# Mutating a minibinder against the sulfurtransferase TusA

The target is the sulfurtransferase TusA from Actinomycetes.

Target sequence: MSGGPEVDARGLRCPLPVVRLAAVARELPAGTEVSVLATDPAARHDVPAWARMRGHASTGEELVEPTDGERWWRLTVLLGGRPGPGTTNAAGSPG

Starting binder: PSFLELFERNGGGEEESFIKVLEKYVDKGKISKDDLEEYKKEAPKFDAEDFKSFAEIMDRHLN

All structures and binding outcomes here are computational predictions, and none has been measured.

## Round 1: position 42

We mutate binder glutamate 42, which rests against target Val19, to leucine. Swapped into the starting design, the change boosts predicted binding. Leu42 keeps that contact and adds target Arg20, and a nonpolar side chain probably suits the valine better than a carboxylate does. This becomes the template, the best design so far, on which further mutations are made.

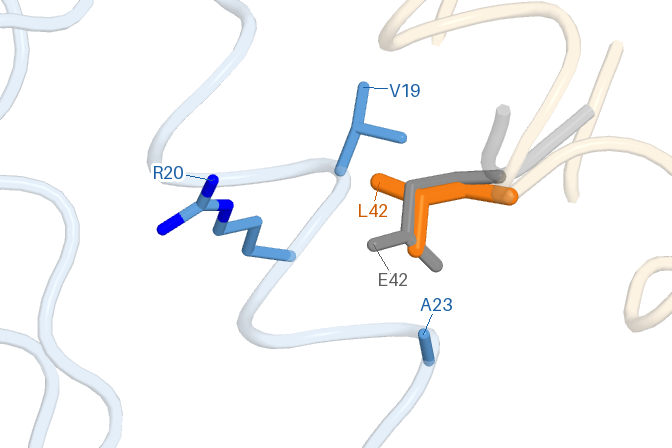
Binder glutamate 42 (old side chain, gray) to leucine (new, orange), with target Val19, Arg20 and Ala23 in blue. These views use one predicted model apiece and draw its polar contacts as dashes; the discussion ignores those that don't recur across predictions.

## Round 2: positions 53 and 54

Serine 53 goes to asparagine and phenylalanine 54 to arginine. The serine touches target Met53, and the ring covers target Val18, Val19 and Ala22. If we introduce both, we see far looser predicted binding. No reliable pose emerges, so the cause is uncertain, but a charge on that nonpolar patch is the likely problem. The template stays.

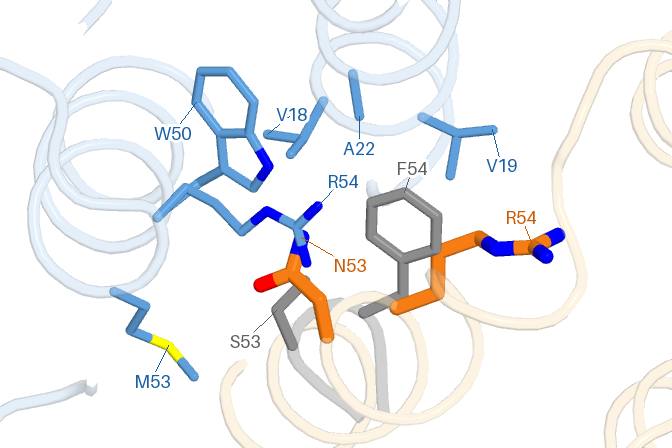
Serine 53 to asparagine and phenylalanine 54 to arginine, with target Val18, Val19, Ala22 and Met53.

## Round 3: position 39

Tyrosine 39, lying on target Leu16 and Val19, goes to aspartate. The prediction places this below the template. Asp39 reaches only Leu16, and binder Glu38 loses its own contact there. A short, charged side chain is probably poor cover for these hydrophobic residues.

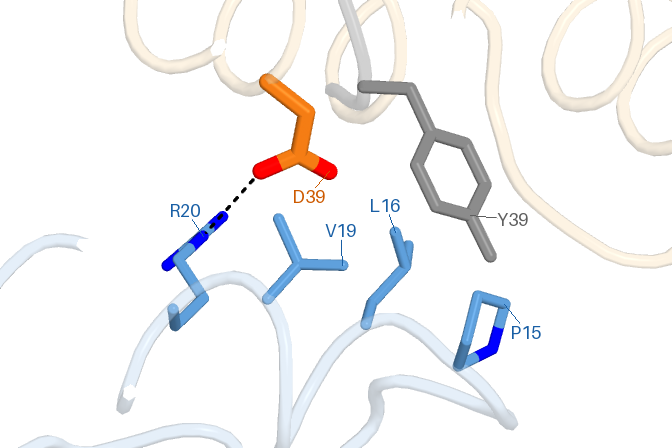
Tyrosine 39 to aspartate, with target Pro15, Leu16, Val19 and Arg20.

## Round 4: positions 47 and 54

Loop aspartate 47, salt-bridged to target Arg26, goes to asparagine, and phenylalanine 54, on target Val18, Val19 and Ala22, to valine. The pair is predicted to be neutral and is not kept. Asn47 still touches Arg26, while Val54 reaches only Val19. New contacts from binder Asp50 and Ser53 to the target's arginines may offset the losses.

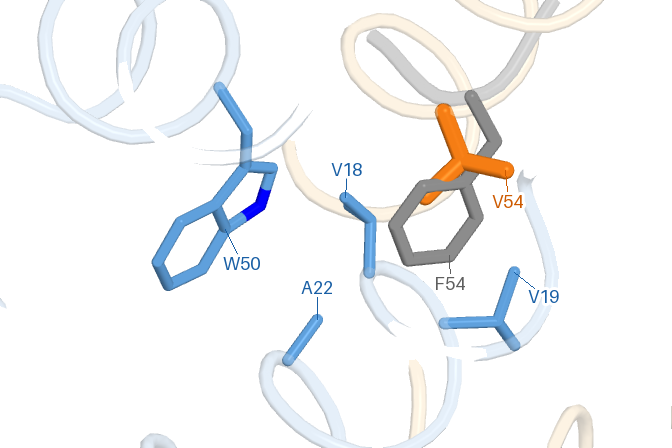
Phenylalanine 54 to valine, with target Val18, Val19, Ala22 and Trp50.

## Round 5: position 4

Leucine 4, in the binder's first helix with no stable target contact, goes to phenylalanine. The variant is no different from the template in modelled binding. Phe4 does not engage the target either, which likely explains why.

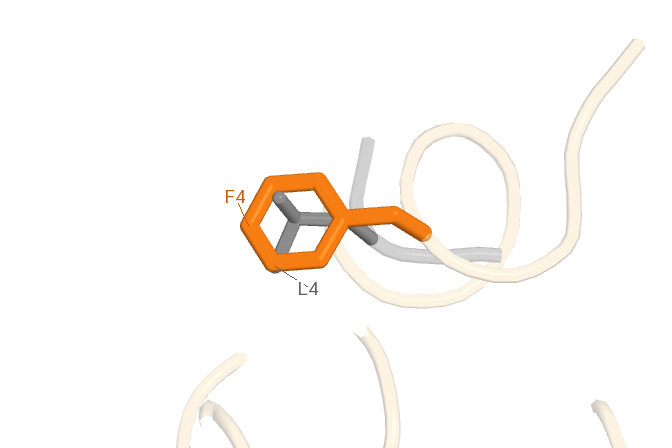
Leucine 4 to phenylalanine, with no target residue near enough to draw.

## Round 6: position 60

Arginine 60, which only grazes target Ala49, goes to tyrosine. Swapped into the template, it does not alter predicted binding. Tyr60 leans on target His45, but this contact apparently adds little, and the arginine stays.

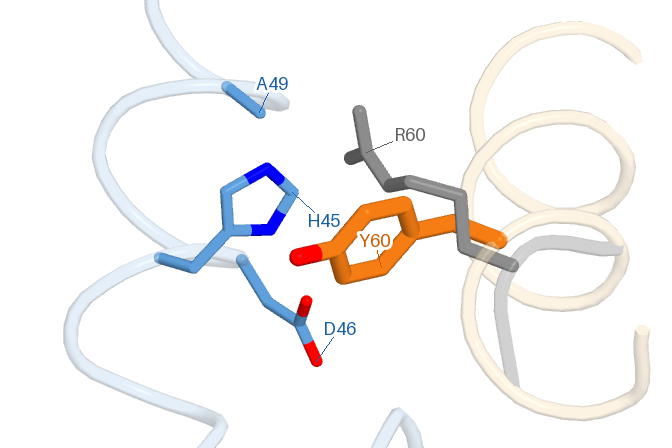
Arginine 60 to tyrosine, with target His45, Asp46 and Ala49.

## Round 7: positions 39, 46 and 49

We mutate tyrosine 39 to phenylalanine, phenylalanine 46 to tyrosine and glutamate 49 to lysine. On the target, the first touches Leu16 and Val19, the second spans Val19, Ala22, Ala23 and Arg26, and the third pairs with Arg54. With all three introduced, we expect looser binding.

Phe39 loses target Leu16, and Tyr46 loses target Arg26 but hydrogen-bonds to the Val19 backbone. Lys49 replaces a salt bridge with a like charge near target Arg54. That is a plausible cost, though no mutation is isolated.

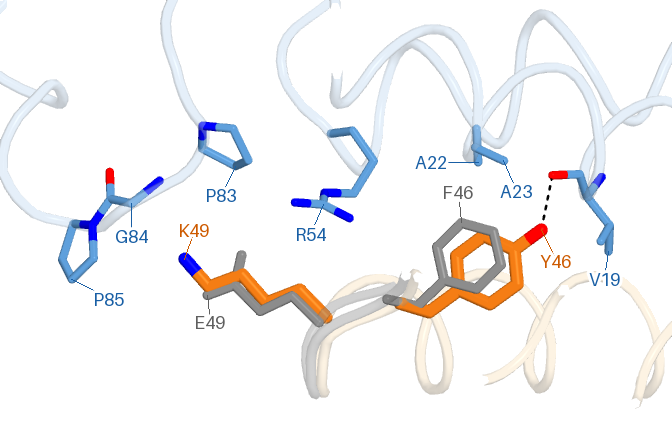
Phenylalanine 46 to tyrosine and glutamate 49 to lysine, with target Val19, Ala22, Ala23, Arg54 and Pro83.

## Round 8: positions 45 and 53

Lysine 45 goes to tyrosine and serine 53 to isoleucine. The lysine touches target Ala23, pairs with Glu27 and makes a backbone hydrogen bond to Arg26; the serine meets target Met53. The calculation puts the variant level with the template. Of those contacts only the salt bridge goes, suggesting it is dispensable or compensated for.

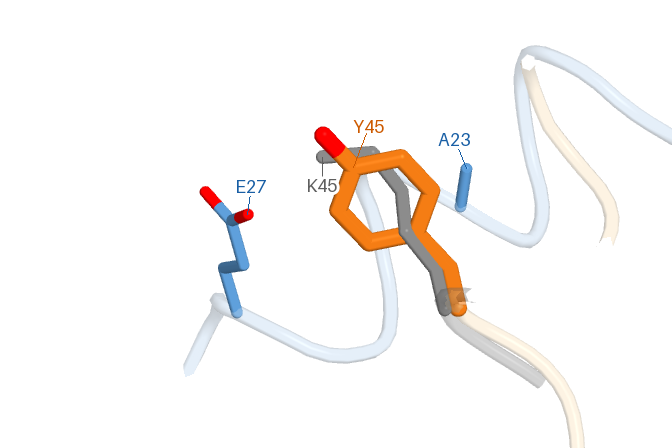
Lysine 45 to tyrosine, with target Ala23 and Glu27.

## Round 9: positions 14, 38 and 47

Glutamates 14 and 38 go to aspartate, and aspartate 47 to threonine. Glu14 has no lasting target contact, Glu38 touches target Leu16 and pairs with Arg20, and Asp47 pairs with target Arg26. The set is unfavorable for predicted binding.

Asp14 stays unengaged, Asp38 keeps its salt bridge but loses Leu16, and Thr47 only brushes target Arg26 and Arg54. The losses at 38 or 47 are the likelier causes.

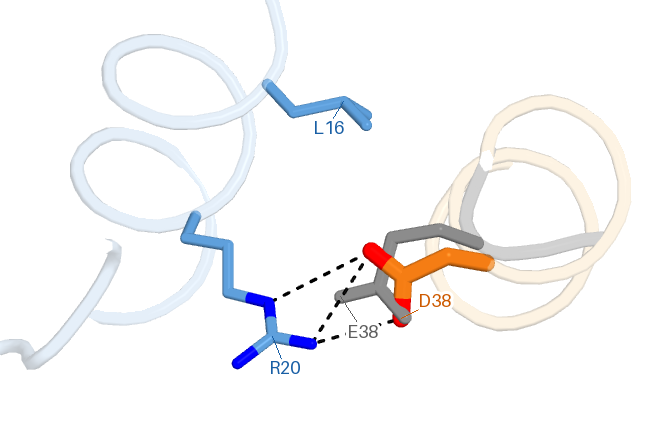
Glutamate 38 to aspartate, with target Leu16 and Arg20.

## Round 10: positions 46 and 47

In the binder's loop, phenylalanine 46 goes to leucine and aspartate 47 to serine. Both contact target Arg26, and the ring also covers Val19, Ala22 and Ala23. This variant is predicted to bind more strongly than the template, and both mutations join Leu42.

Leu46 sits on the two alanines, while Ser47 touches target Arg26 and hydrogen-bonds to Arg54. Binder Asp50 and Phe54 now reach target Trp50, although binder Glu49 loses its salt bridge. The smaller pair may let the following helix settle better.

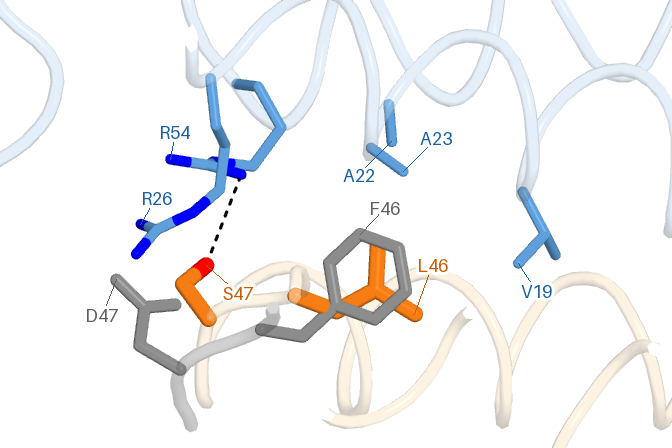
Phenylalanine 46 to leucine and aspartate 47 to serine, with target Ala22, Ala23, Arg26 and Arg54.

## Round 11: positions 45 and 54

Lysine 45, contacting target Ala23 and Arg26, goes to methionine, and phenylalanine 54, on target Val18, Val19, Ala22 and Trp50, to leucine. The swap leaves the template's computed binding unchanged. Met45 keeps only Ala23, and Leu54 only the valines. Added packing by binder Tyr39 and Ile57 may compensate.

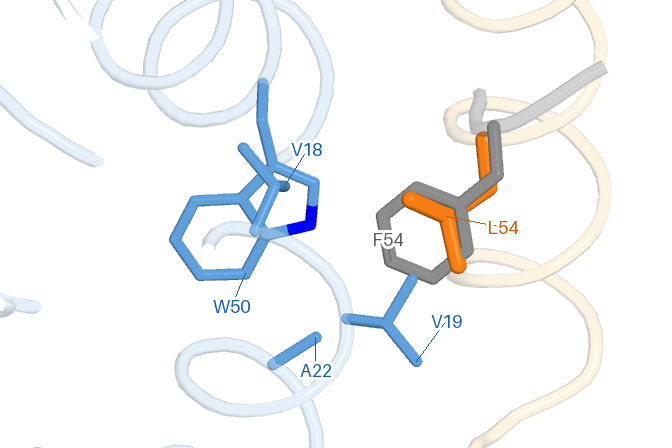
Phenylalanine 54 to leucine, with target Val18, Val19, Ala22 and Trp50.

## Round 12: positions 39 and 42

Tyrosine 39, on target Leu16, goes to asparagine, and leucine 42, on target Val19 and Arg20, to alanine. If we introduce these, predicted binding becomes far looser. Asn39 still meets Leu16, but Ala42 hardly reaches Val19. Shrinking both probably strips much of the hydrophobic face from the binder's third helix.

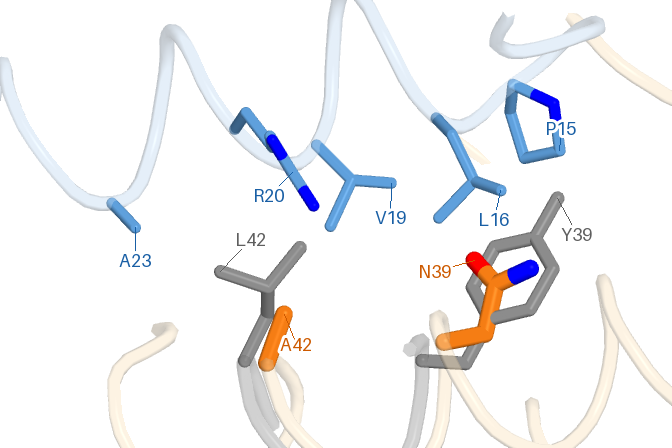
Tyrosine 39 to asparagine and leucine 42 to alanine, with target Leu16, Val19 and Arg20.

## Round 13: position 49

Glutamate 49, now resting on target Arg54 without a salt bridge, goes to aspartate. The prediction ranks it level with the template. Asp49 keeps both contact and charge, so length seems to matter little.

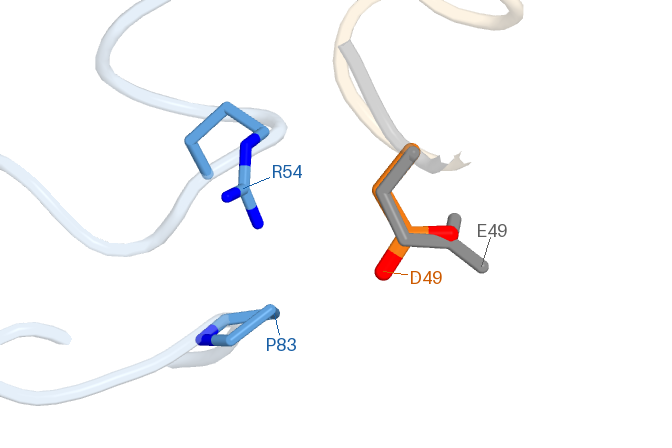
Glutamate 49 to aspartate, with target Arg54 and Pro83.

## Round 14: positions 38, 53 and 62

We mutate glutamate 38 to methionine, serine 53 to alanine and leucine 62 to phenylalanine. Glu38 contacts target Leu16 and Arg20, Ser53 touches target Met53, and Leu62 has no persistent target contact. The trio is favorable for predicted binding and enters the template.

Met38 gives up the Arg20 salt bridge and lies across target Leu12 and Leu16. Ala53 keeps its contact, and Phe62 stays off the target. Extra nonpolar packing or alanine's preference for helices could help, but the credit cannot be assigned.

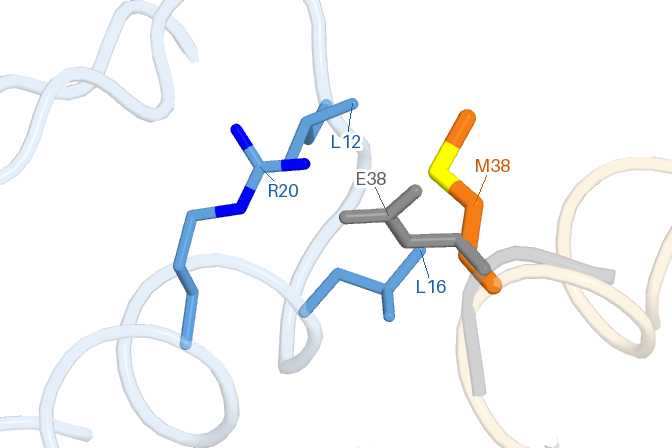
Glutamate 38 to methionine, with target Leu12, Leu16 and Arg20.

## Round 15: positions 49 and 54

Glutamate 49, on target Arg54, goes to lysine, and phenylalanine 54, on target Val18, Val19, Ala22 and Trp50, to tyrosine. The variant is modelled as a far weaker binder than the template. There is no trustworthy pose to inspect, but charge repulsion at 49 and a buried hydroxyl at 54 could each contribute.

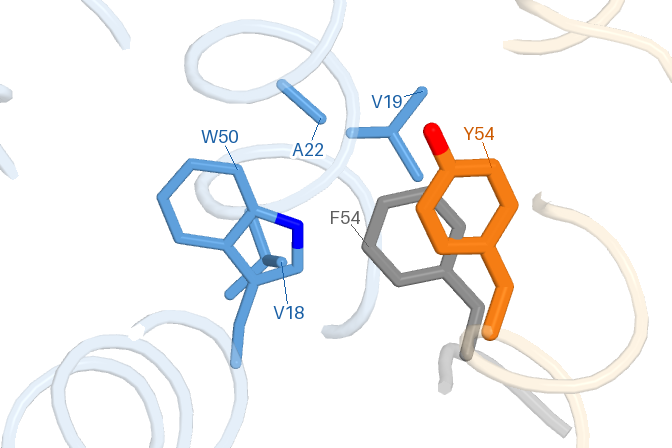
Phenylalanine 54 to tyrosine, with target Val18, Val19, Ala22 and Trp50.

## Round 16: positions 38 and 57

Methionine 38, on target Leu12 and Leu16, returns to glutamate, and isoleucine 57, on target Asp46, Ala49, Trp50 and Met53, goes to leucine. Swapped into the template, they do not alter predicted binding. Glu38 trades target Leu12 for the Arg20 salt bridge, and Leu57 trades target Ala49 and Trp50 for Pro15. The exchanges may roughly cancel.

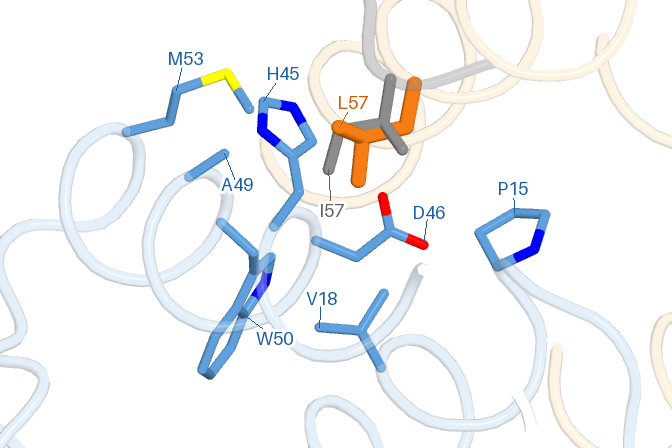
Isoleucine 57 to leucine, with target Pro15, Asp46, Ala49, Trp50 and Met53.

## Round 17: positions 38 and 56

Methionine 38, on the same target leucines, again goes to glutamate, and glutamate 56, on target Met53, to lysine. With both introduced, predicted binding holds steady. Glu38 pairs with target Arg20, and Lys56 only skims Met53. Two tolerated reversions suggest that Met38 alone may not explain the gain in round 14.

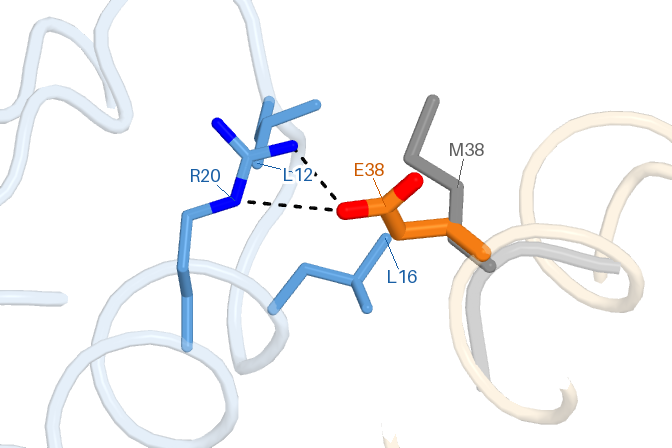
Methionine 38 to glutamate, with target Leu12, Leu16 and Arg20.

## What TusA wants from a binder

The best design is the round 14 template, predicted to bind far better than the start. It carries Met38, Leu42, Leu46, Ser47, Ala53 and Phe62.

Final binder: PSFLELFERNGGGEEESFIKVLEKYVDKGKISKDDLEMYKKLAPKLSAEDFKAFAEIMDRHFN

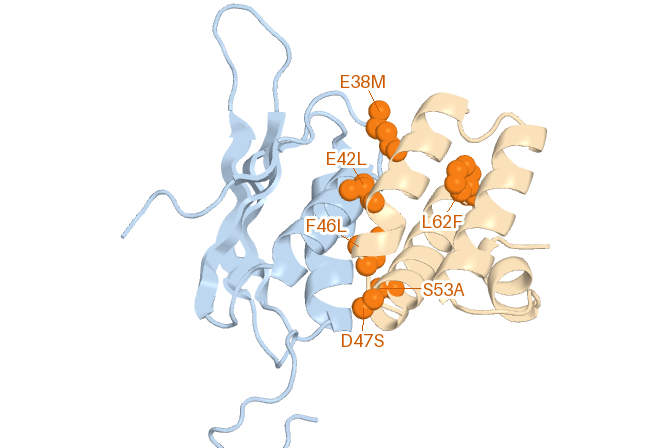
The final complex, with the target pale blue, the binder pale orange and side chains that differ from the start as orange spheres.

The predictions favor hydrophobic cover for target Leu16, Val18, Val19, Ala22 and Trp50, supplied by binder Tyr39, Leu42, Phe54 and Ile57. Leu42 is the only gain traced to a single mutation. In the combinations tried, binder position 54 also accepts valine or leucine, 57 accepts leucine, and 38 takes methionine or glutamate. Near target Arg26 and Arg54, the models favor binder Leu46 together with Ser47, and an acidic residue at 49.

They disfavor aspartate at 39 and shrinking 39 and 42 together. Lysine at 49 and arginine or tyrosine at 54 also look best avoided, though each appears only alongside other mutations.